Target, a DUF2642 domain-containing protein from Beijerinckiaceae: MSDKDAVMKGLLEKLVSKAKNAHRDTKITTIAGATQIISGHSVQDQEIDIGEVSISWTDGTRTFLIPYSSIDHILMV

Starting design, a 73-residue minibinder: MSEKEIEEKLEKVRELYRKEYGEEDLSKILRIARIQLRAVAEGHPPEDAIVMRDTTEEQLEIAERGVKEVLEN

Predicted structure:
């Protein structure tokens, strides 16, 4: 795990926890410009895994995984 | 807050820092500030925007301070 990945992991843990408590979505924008949404409103267990080099989660039907190196920025919406 | 208002506030952040940072560092700080201002336009504090590409934790803090300063005035 690089120093940048460690900083990203810590920031993500804080933001995801805050978004979940506020029932708000987390919007991840990749370097390529694509977006992914982690729902803050789901009653299903999302199984959010903030790992050493990637964040992964499920919406109940699909599992998503985004490497930190692919992320441009993250917003709570 | 409109895109026009975002650009106006971003110019004020530029004025805060233009004498302290070289063009490359200032450009990075302003890119962060723009994203933070878009979070503000959505009704969130600027710290709810995490910018990872081409940034440092220090630059995130510098941008956040500038955005908060401009929003208070």
């Amino acid at each position: 795990m690089s120093d940048k990945d460690a900083v990203m992991k810590g920031l993500l843990e804080k933001l995801v926890s805050k978004a979940k408590n506020a029932h708000r979505d987390t919007k991840i924008t990749t370097i390529a410009g694509a977006t992914q949404i982690i729902s803050g409103h789901s009653v299903q267990d999302q199984e959010i895994d903030i790992g050493e080099v990637s964040i992964s989660w499920t919406d109940g039907t699909r599992t998503f995984l985004i490497p930190y190196s692919s992320i441009d920025h993250i917003l709570m919406v | 807050m409109s895109e026009k208002e975002i650009e106006e506030k971003l110019e004020k952040v530029r004025e805060l820092y233009r004498k302290e940072y070289g063009e490359e560092d200032l450009s990075k700080i302003l890119r962060i500030a723009r994203i933070q201002l878009r979070a503000v336009a959505e009704g969130h504090p600027p710290e709810d925007a995490i910018v990872m590409r081409d940034t440092t934790e220090e630059q995130l803090e510098i941008a956040e301070r500038g955005v908060k300063e401009v929003l208070e005035n």

The target's site combines a helical surface bearing Met8, Leu11 and Leu15 with a strand from Asp72 to Met76, flanked by charged Lys4 and Arg24. Binder residues 48, 50 and 52 initially form backbone hydrogen bonds with that strand. Plausible as they may be, all structures and binding effects here are computed, not measured.

## Step 1: M52L

Binder Met52 touches target Lys4 and Met8. How does M52L affect binding?

Prediction: Unfavourably; binding suffers. The variant cannot be placed reliably, so no contacts explain the loss. The starting design remains the current lead.

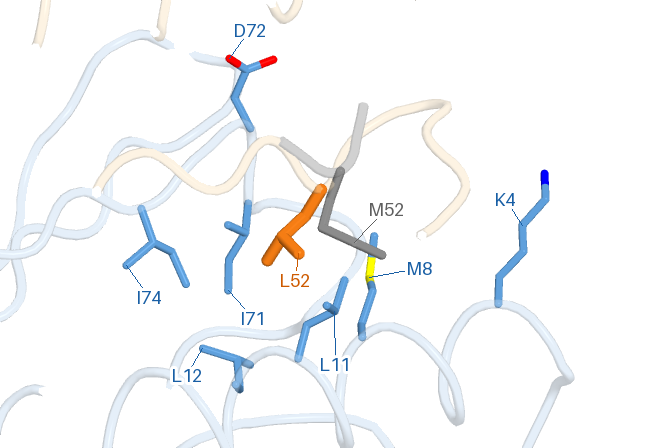
M52L near target Lys4 and Met8, with the old side chain gray, the new one orange and target residues blue. Each close-up shows one of several predicted models, with close polar atoms joined by dashes; the text counts only contacts that most of the models share.

## Step 2: E42R+I50F+L60M

Binder Ile50 rests against target Leu11 and Leu15, while Glu42 grazes target Arg24 and Leu60 grazes Leu11. Does E42R+I50F+L60M do anything to binding?

Prediction: Yes, it weakens it. No dependable binding arrangement emerges, and no single swap can be blamed.

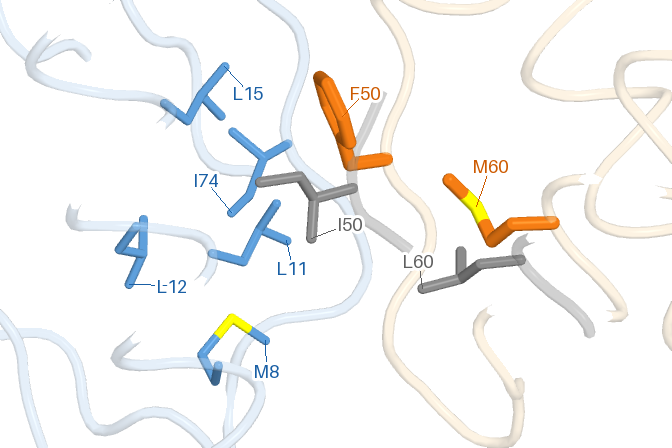
I50F and L60M near target Leu11 and Leu15.

## Step 3: R31Y+M52E

Binder Arg31 forms a salt bridge with target Asp72, whose backbone bonds to Met52. What does R31Y+M52E do to binding?

Prediction: It impairs binding. The placement is uncertain, but removing a positive charge and adding a negative one near Asp72 may be costly.

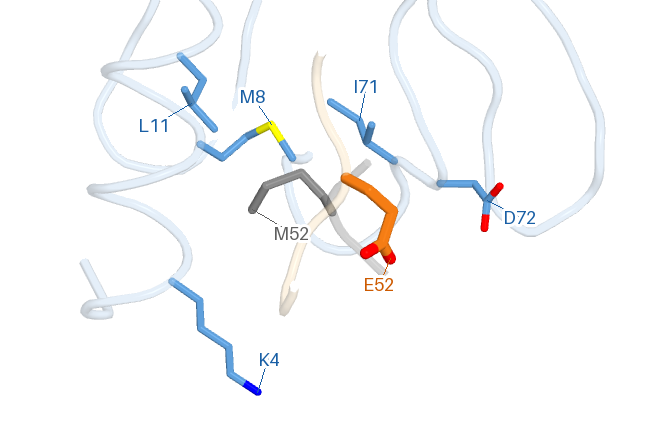
M52E near target Met8 and Asp72.

## Step 4: H44F+I50P

Binder His44 hydrogen-bonds to target Arg24 and Met76, and Ile50's backbone to target Ile74. What is the likely effect of H44F+I50P?

Prediction: Likely a loss in binding. No trustworthy complex is found. Either swap could contribute: proline lacks the backbone hydrogen used in strand pairing, and phenylalanine lacks histidine's polar nitrogens.

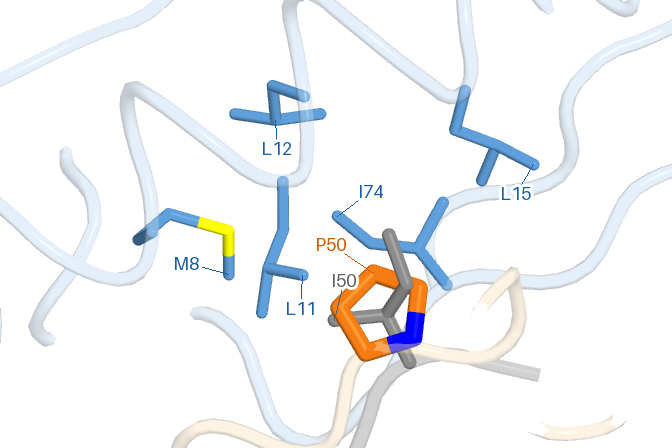
I50P near target Leu11 and Ile74.

## Step 5: H44Y+I50L

Binder His44 lies against target Arg24, Met76 and Val77, and Ile50 against Leu11 and Leu15. With H44Y+I50L, how would the binder fare?

Prediction: Likely far better, and it becomes the current lead. Tyr44 touches Arg24 and Val77 without histidine's hydrogen bonds. Leu50 meets target Leu11 and Leu12, and binder Met52 gains target Ile74. Leucine's shape may suit this hydrophobic patch, though neither swap is tested alone.

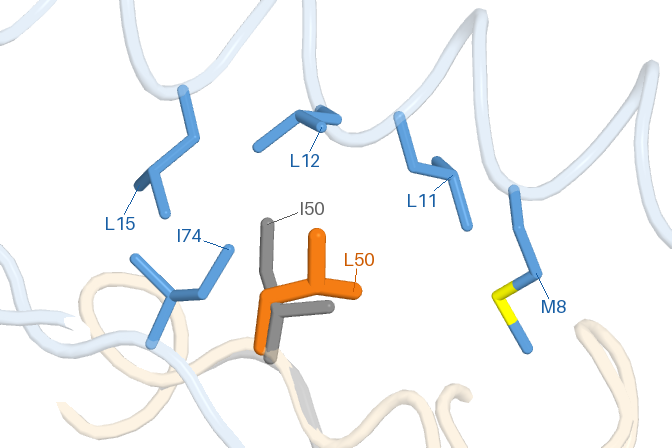
I50L near target Leu11, Leu12 and Leu15.

## Step 6: Y44H+D48E+L60N

Binder Tyr44 touches target Arg24 and Val77, Asp48 pairs with target Lys18 and Arg24, and Leu60 contacts target Met8. Is Y44H+D48E+L60N expected to enhance or reduce affinity?

Prediction: It should enhance it, and all three swaps carry forward. His44 regains its Arg24 hydrogen bond, Glu48 bridges to Arg24 alone, and Asn60 only brushes Met8. Binder Glu57 gains target Leu11. A better polar fit around Arg24 may contribute.

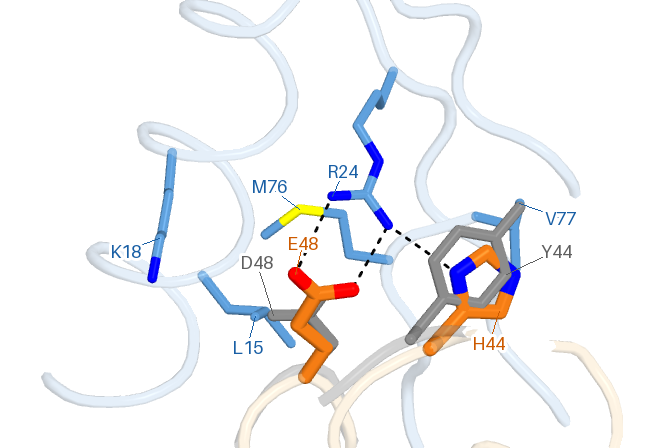
D48E and Y44H near target Lys18, Arg24 and Val77.

## Step 7: Q36L+E48D+L50F

Binder Gln36 has no lasting contact, Glu48 pairs with target Arg24, and Leu50 touches target Met8, Leu11 and Leu12. How does Q36L+E48D+L50F affect binding?

Prediction: Very unfavourably. Asp48 keeps the salt bridge, but Phe50 moves to target Leu15. Although binder Asp54 gains a bridge to target Lys4, His44 loses its Arg24 bond, Val51 its His73 contact and Arg53 its Asp72 bridge, suggesting a widely disturbed fit.

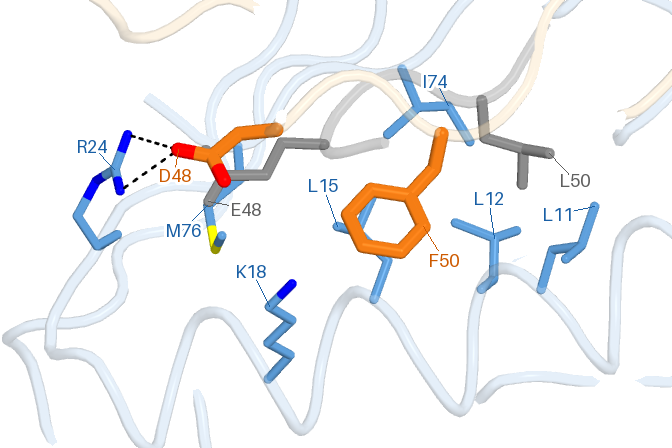
L50F and E48D near target Leu15 and Arg24.

## Step 8: V51S+T56E

Binder Val51 leans on target His73, and Thr56 skims target Lys4 and Met8. Does V51S+T56E change binding at all?

Prediction: Yes, it weakens it greatly. The binder finds no convincing position. Valine favours strands and offers a nonpolar surface, so its loss may matter, as may the added charge.

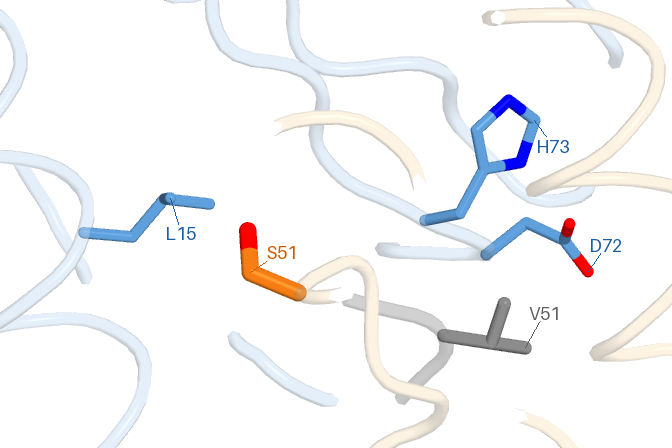
V51S, laid onto the earlier design's pose, near target Asp72 and His73.

## Step 9: E48D+L50I

Binder Glu48 pairs with target Arg24, and Leu50 contacts target Met8, Leu11 and Leu12. What does E48D+L50I do to binding?

Prediction: It impairs binding. Asp48 retains the bridge, Ile50 switches to target Leu15 and Ile74, and binder Glu57 loses target Val7. Shorter reach at 48 or branching nearer the backbone at 50 could be responsible.

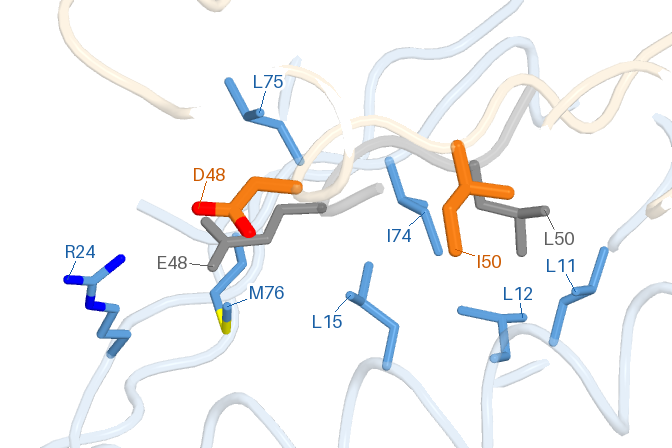
L50I and E48D near target Leu15, Arg24 and Ile74.

## Step 10: M52L

Binder Met52 now sits among target Met8, Tyr68, Ile71 and Ile74. What is the likely effect of M52L here?

Prediction: Likely a large loss in binding. Leu52 trades Tyr68 for target Leu11, while binder Leu50 trades Leu12 for Ile74. A branched side chain may fit awkwardly where flexible methionine adapts.

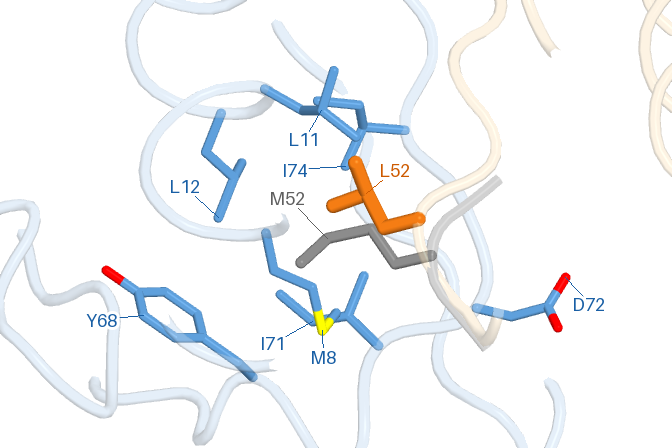
M52L near target Met8, Leu11 and Tyr68.

## Step 11: L50W+R53H

Binder Leu50 touches the target helix, while Arg53 contacts target Ile31 and bridges to Asp72. How would L50W+R53H fare against the current lead?

Prediction: Likely on par, and the current lead stays. Trp50 spreads over target Leu15, Ile74, Leu75 and Met76. His53 keeps arginine's neighbours but loses the salt bridge. The new packing may offset that loss.

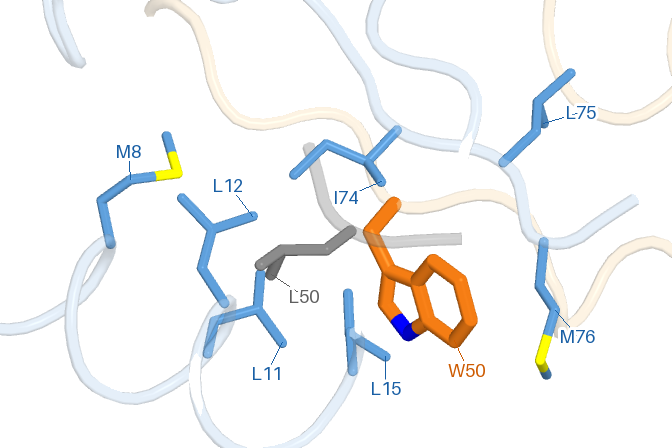
L50W near target Leu15, Ile74, Leu75 and Met76.

## Step 12: R31N+A49I

Binder Arg31 pairs with target Asp72, and Ala49 grazes target Ile74 and Leu75. Is R31N+A49I expected to raise or lower affinity?

Prediction: It should lower it sharply. Asn31 makes no lasting contact, Ile49 meets target His73, and binder His44 loses its Arg24 bond. The missing salt bridge and extra bulk on the strand are both plausible causes.

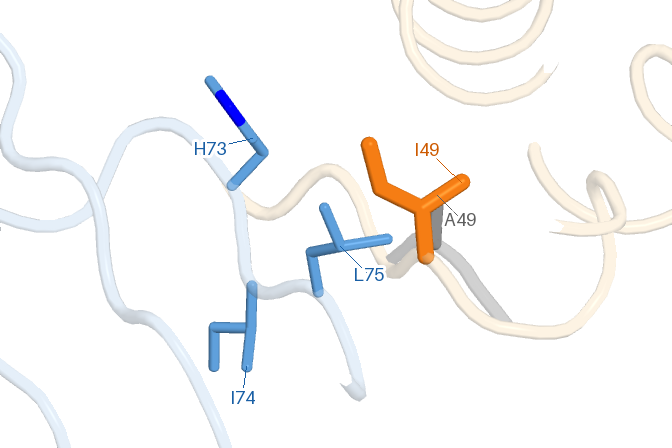
A49I near target His73, Ile74 and Leu75.

## Step 13: T55S+E72N

Binder Thr55 makes a backbone hydrogen bond to target Lys4, while binder Glu72 has no regular partner on the target. How does T55S+E72N affect binding?

Prediction: Favourably; binding improves, and both swaps are kept. Ser55 only brushes target Met8, and Asn72 remains unengaged. The contacts do not explain the gain.

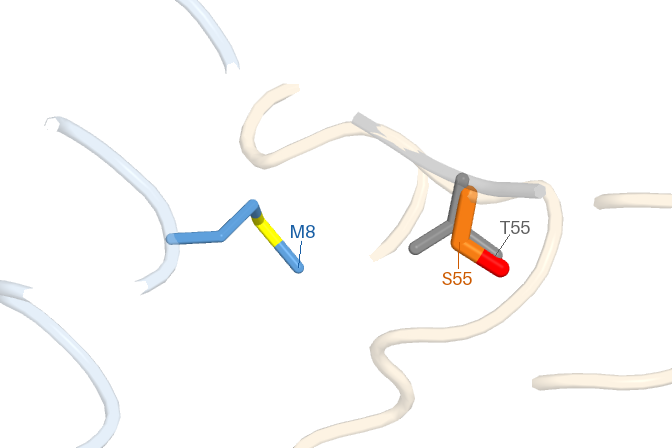
T55S near target Met8.

## Step 14: E48D+L50Y

Binder Glu48 bridges to target Arg24, and Leu50 touches target Leu11 and Leu12. Does E48D+L50Y do anything to binding?

Prediction: Yes, it weakens it greatly. Asp48 preserves the bridge, Tyr50 meets target Leu11 and Leu15, and binder Met52 exchanges target Leu12 and Tyr68 for Leu11. A hydroxyl may suit this nonpolar patch poorly, though Asp48 could share the blame.

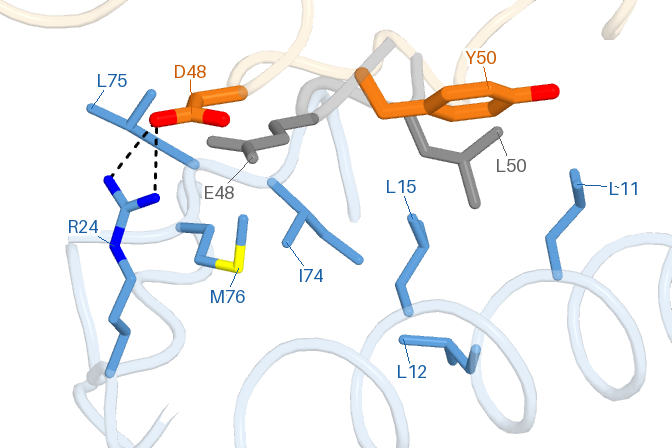
L50Y and E48D near target Leu11, Leu15 and Arg24.

## Step 15: E48Q+A49I+L50R

Binder Glu48 pairs with target Arg24, Ala49 skims the target strand, and Leu50 contacts target Leu11 and Leu12. What does E48Q+A49I+L50R do to binding?

Prediction: It severely impairs binding. Ile49 reaches target Leu75, but Gln48 loses the salt bridge and Arg50 keeps only its backbone bond. Strand pairing apparently cannot make up for lost charge pairing and hydrophobic contact.

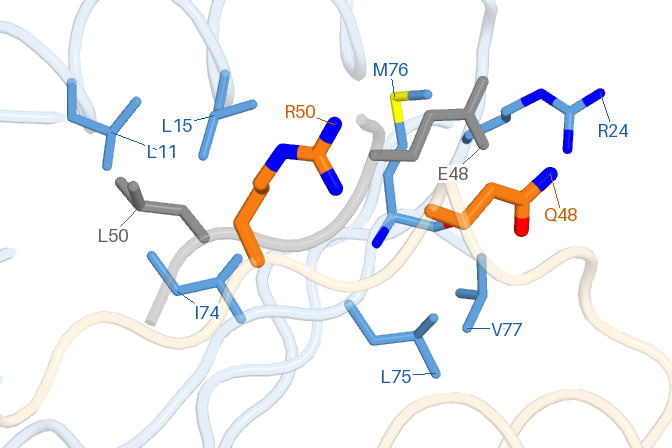
L50R and E48Q near target Leu11 and Arg24.

## Step 16: E48F+A49G+R53Y

Binder Glu48 and Arg53 bridge to target Arg24 and Asp72 respectively, while Ala49 grazes the target strand. What is the likely effect of E48F+A49G+R53Y?

Prediction: Likely a large loss in binding. Both bridges vanish and the binder shifts. Tyr53 hydrogen-bonds to target Asp5, Gly49 makes little contact, and binder Leu50 loses Leu11, Leu12 and its backbone bond to Ile74. The charges may have helped keep the strands aligned.

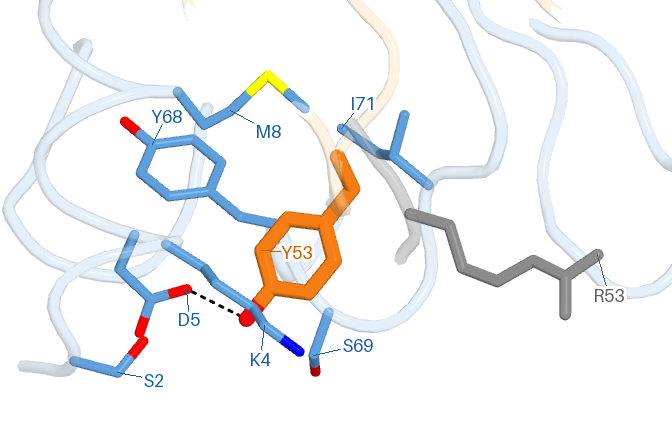
R53Y near target Lys4, Asp5, Met8 and Tyr68.

## Step 17: M52G

Binder Met52 touches target Met8, Leu12, Tyr68, Ile71 and Ile74. With M52G, how would the binder fare against the current lead?

Prediction: Likely better, and the swap is kept. Gly52 retains only the backbone bond to target Asp72. Binder Leu50 trades target Leu12 for Leu15 and Ile74, and Glu57 gains a salt bridge to target Lys14. Removing the side chain may let its neighbours settle more favourably.

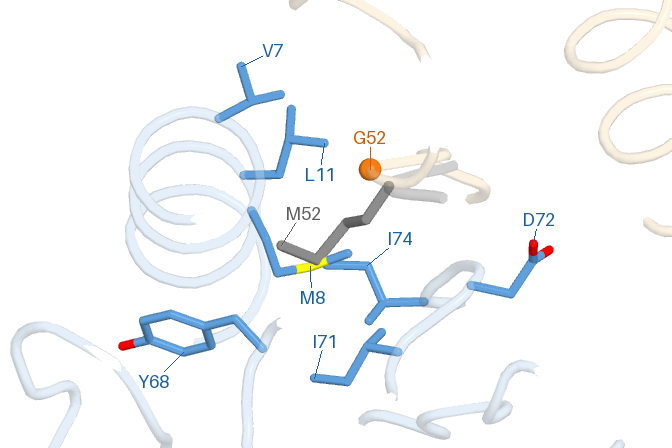
M52G near target Met8, Tyr68 and Asp72.

## What does this target want from a binder?

The best design overall: MSEKEIEEKLEKVRELYRKEYGEEDLSKILRIARIQLRAVAEGHPPEEALVGRDSTEEQNEIAERGVKEVLNN

It carries D48E+I50L+M52G+T55S+L60N+E72N and is predicted to bind far better than the start, with a confidently modelled interface.

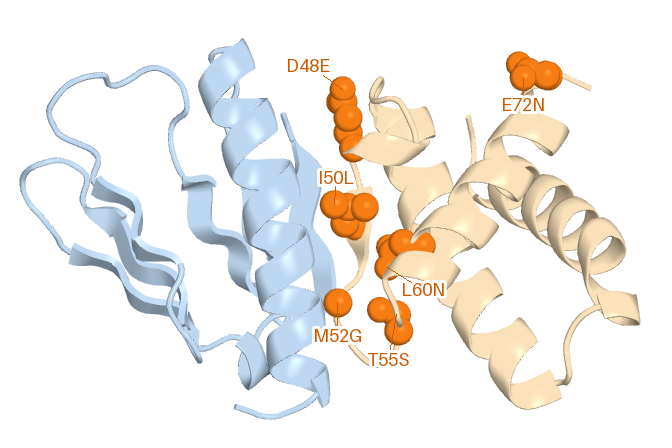
The final complex, with the target pale blue, the binder pale orange and side chains that differ from the start as orange spheres.

The predictions favour backbone pairing from binder positions 48, 50 and 52 to target Met76, Ile74 and Asp72. Leucine at 50 suits the target's hydrophobic patch, although tryptophan breaks even alongside R53H. Nonpolar binder Ile35 and Val51 cover target His73. At 52, single swaps favour glycine over methionine, and methionine over leucine.

Around this core, they favour complementary charges: binder Arg31 and Arg53 for target Asp72, Glu48 for target Arg24, Asp54 for target Lys4, and Glu57 for target Lys14. Binder His44 rests against target Leu75 and Val77.

The predictions argue most directly against leucine at 52. On the less certain evidence of combined swaps, they also discourage removing the charge at 31 or 48, isoleucine at 49, serine at 51, and proline, arginine, phenylalanine or tyrosine at 50.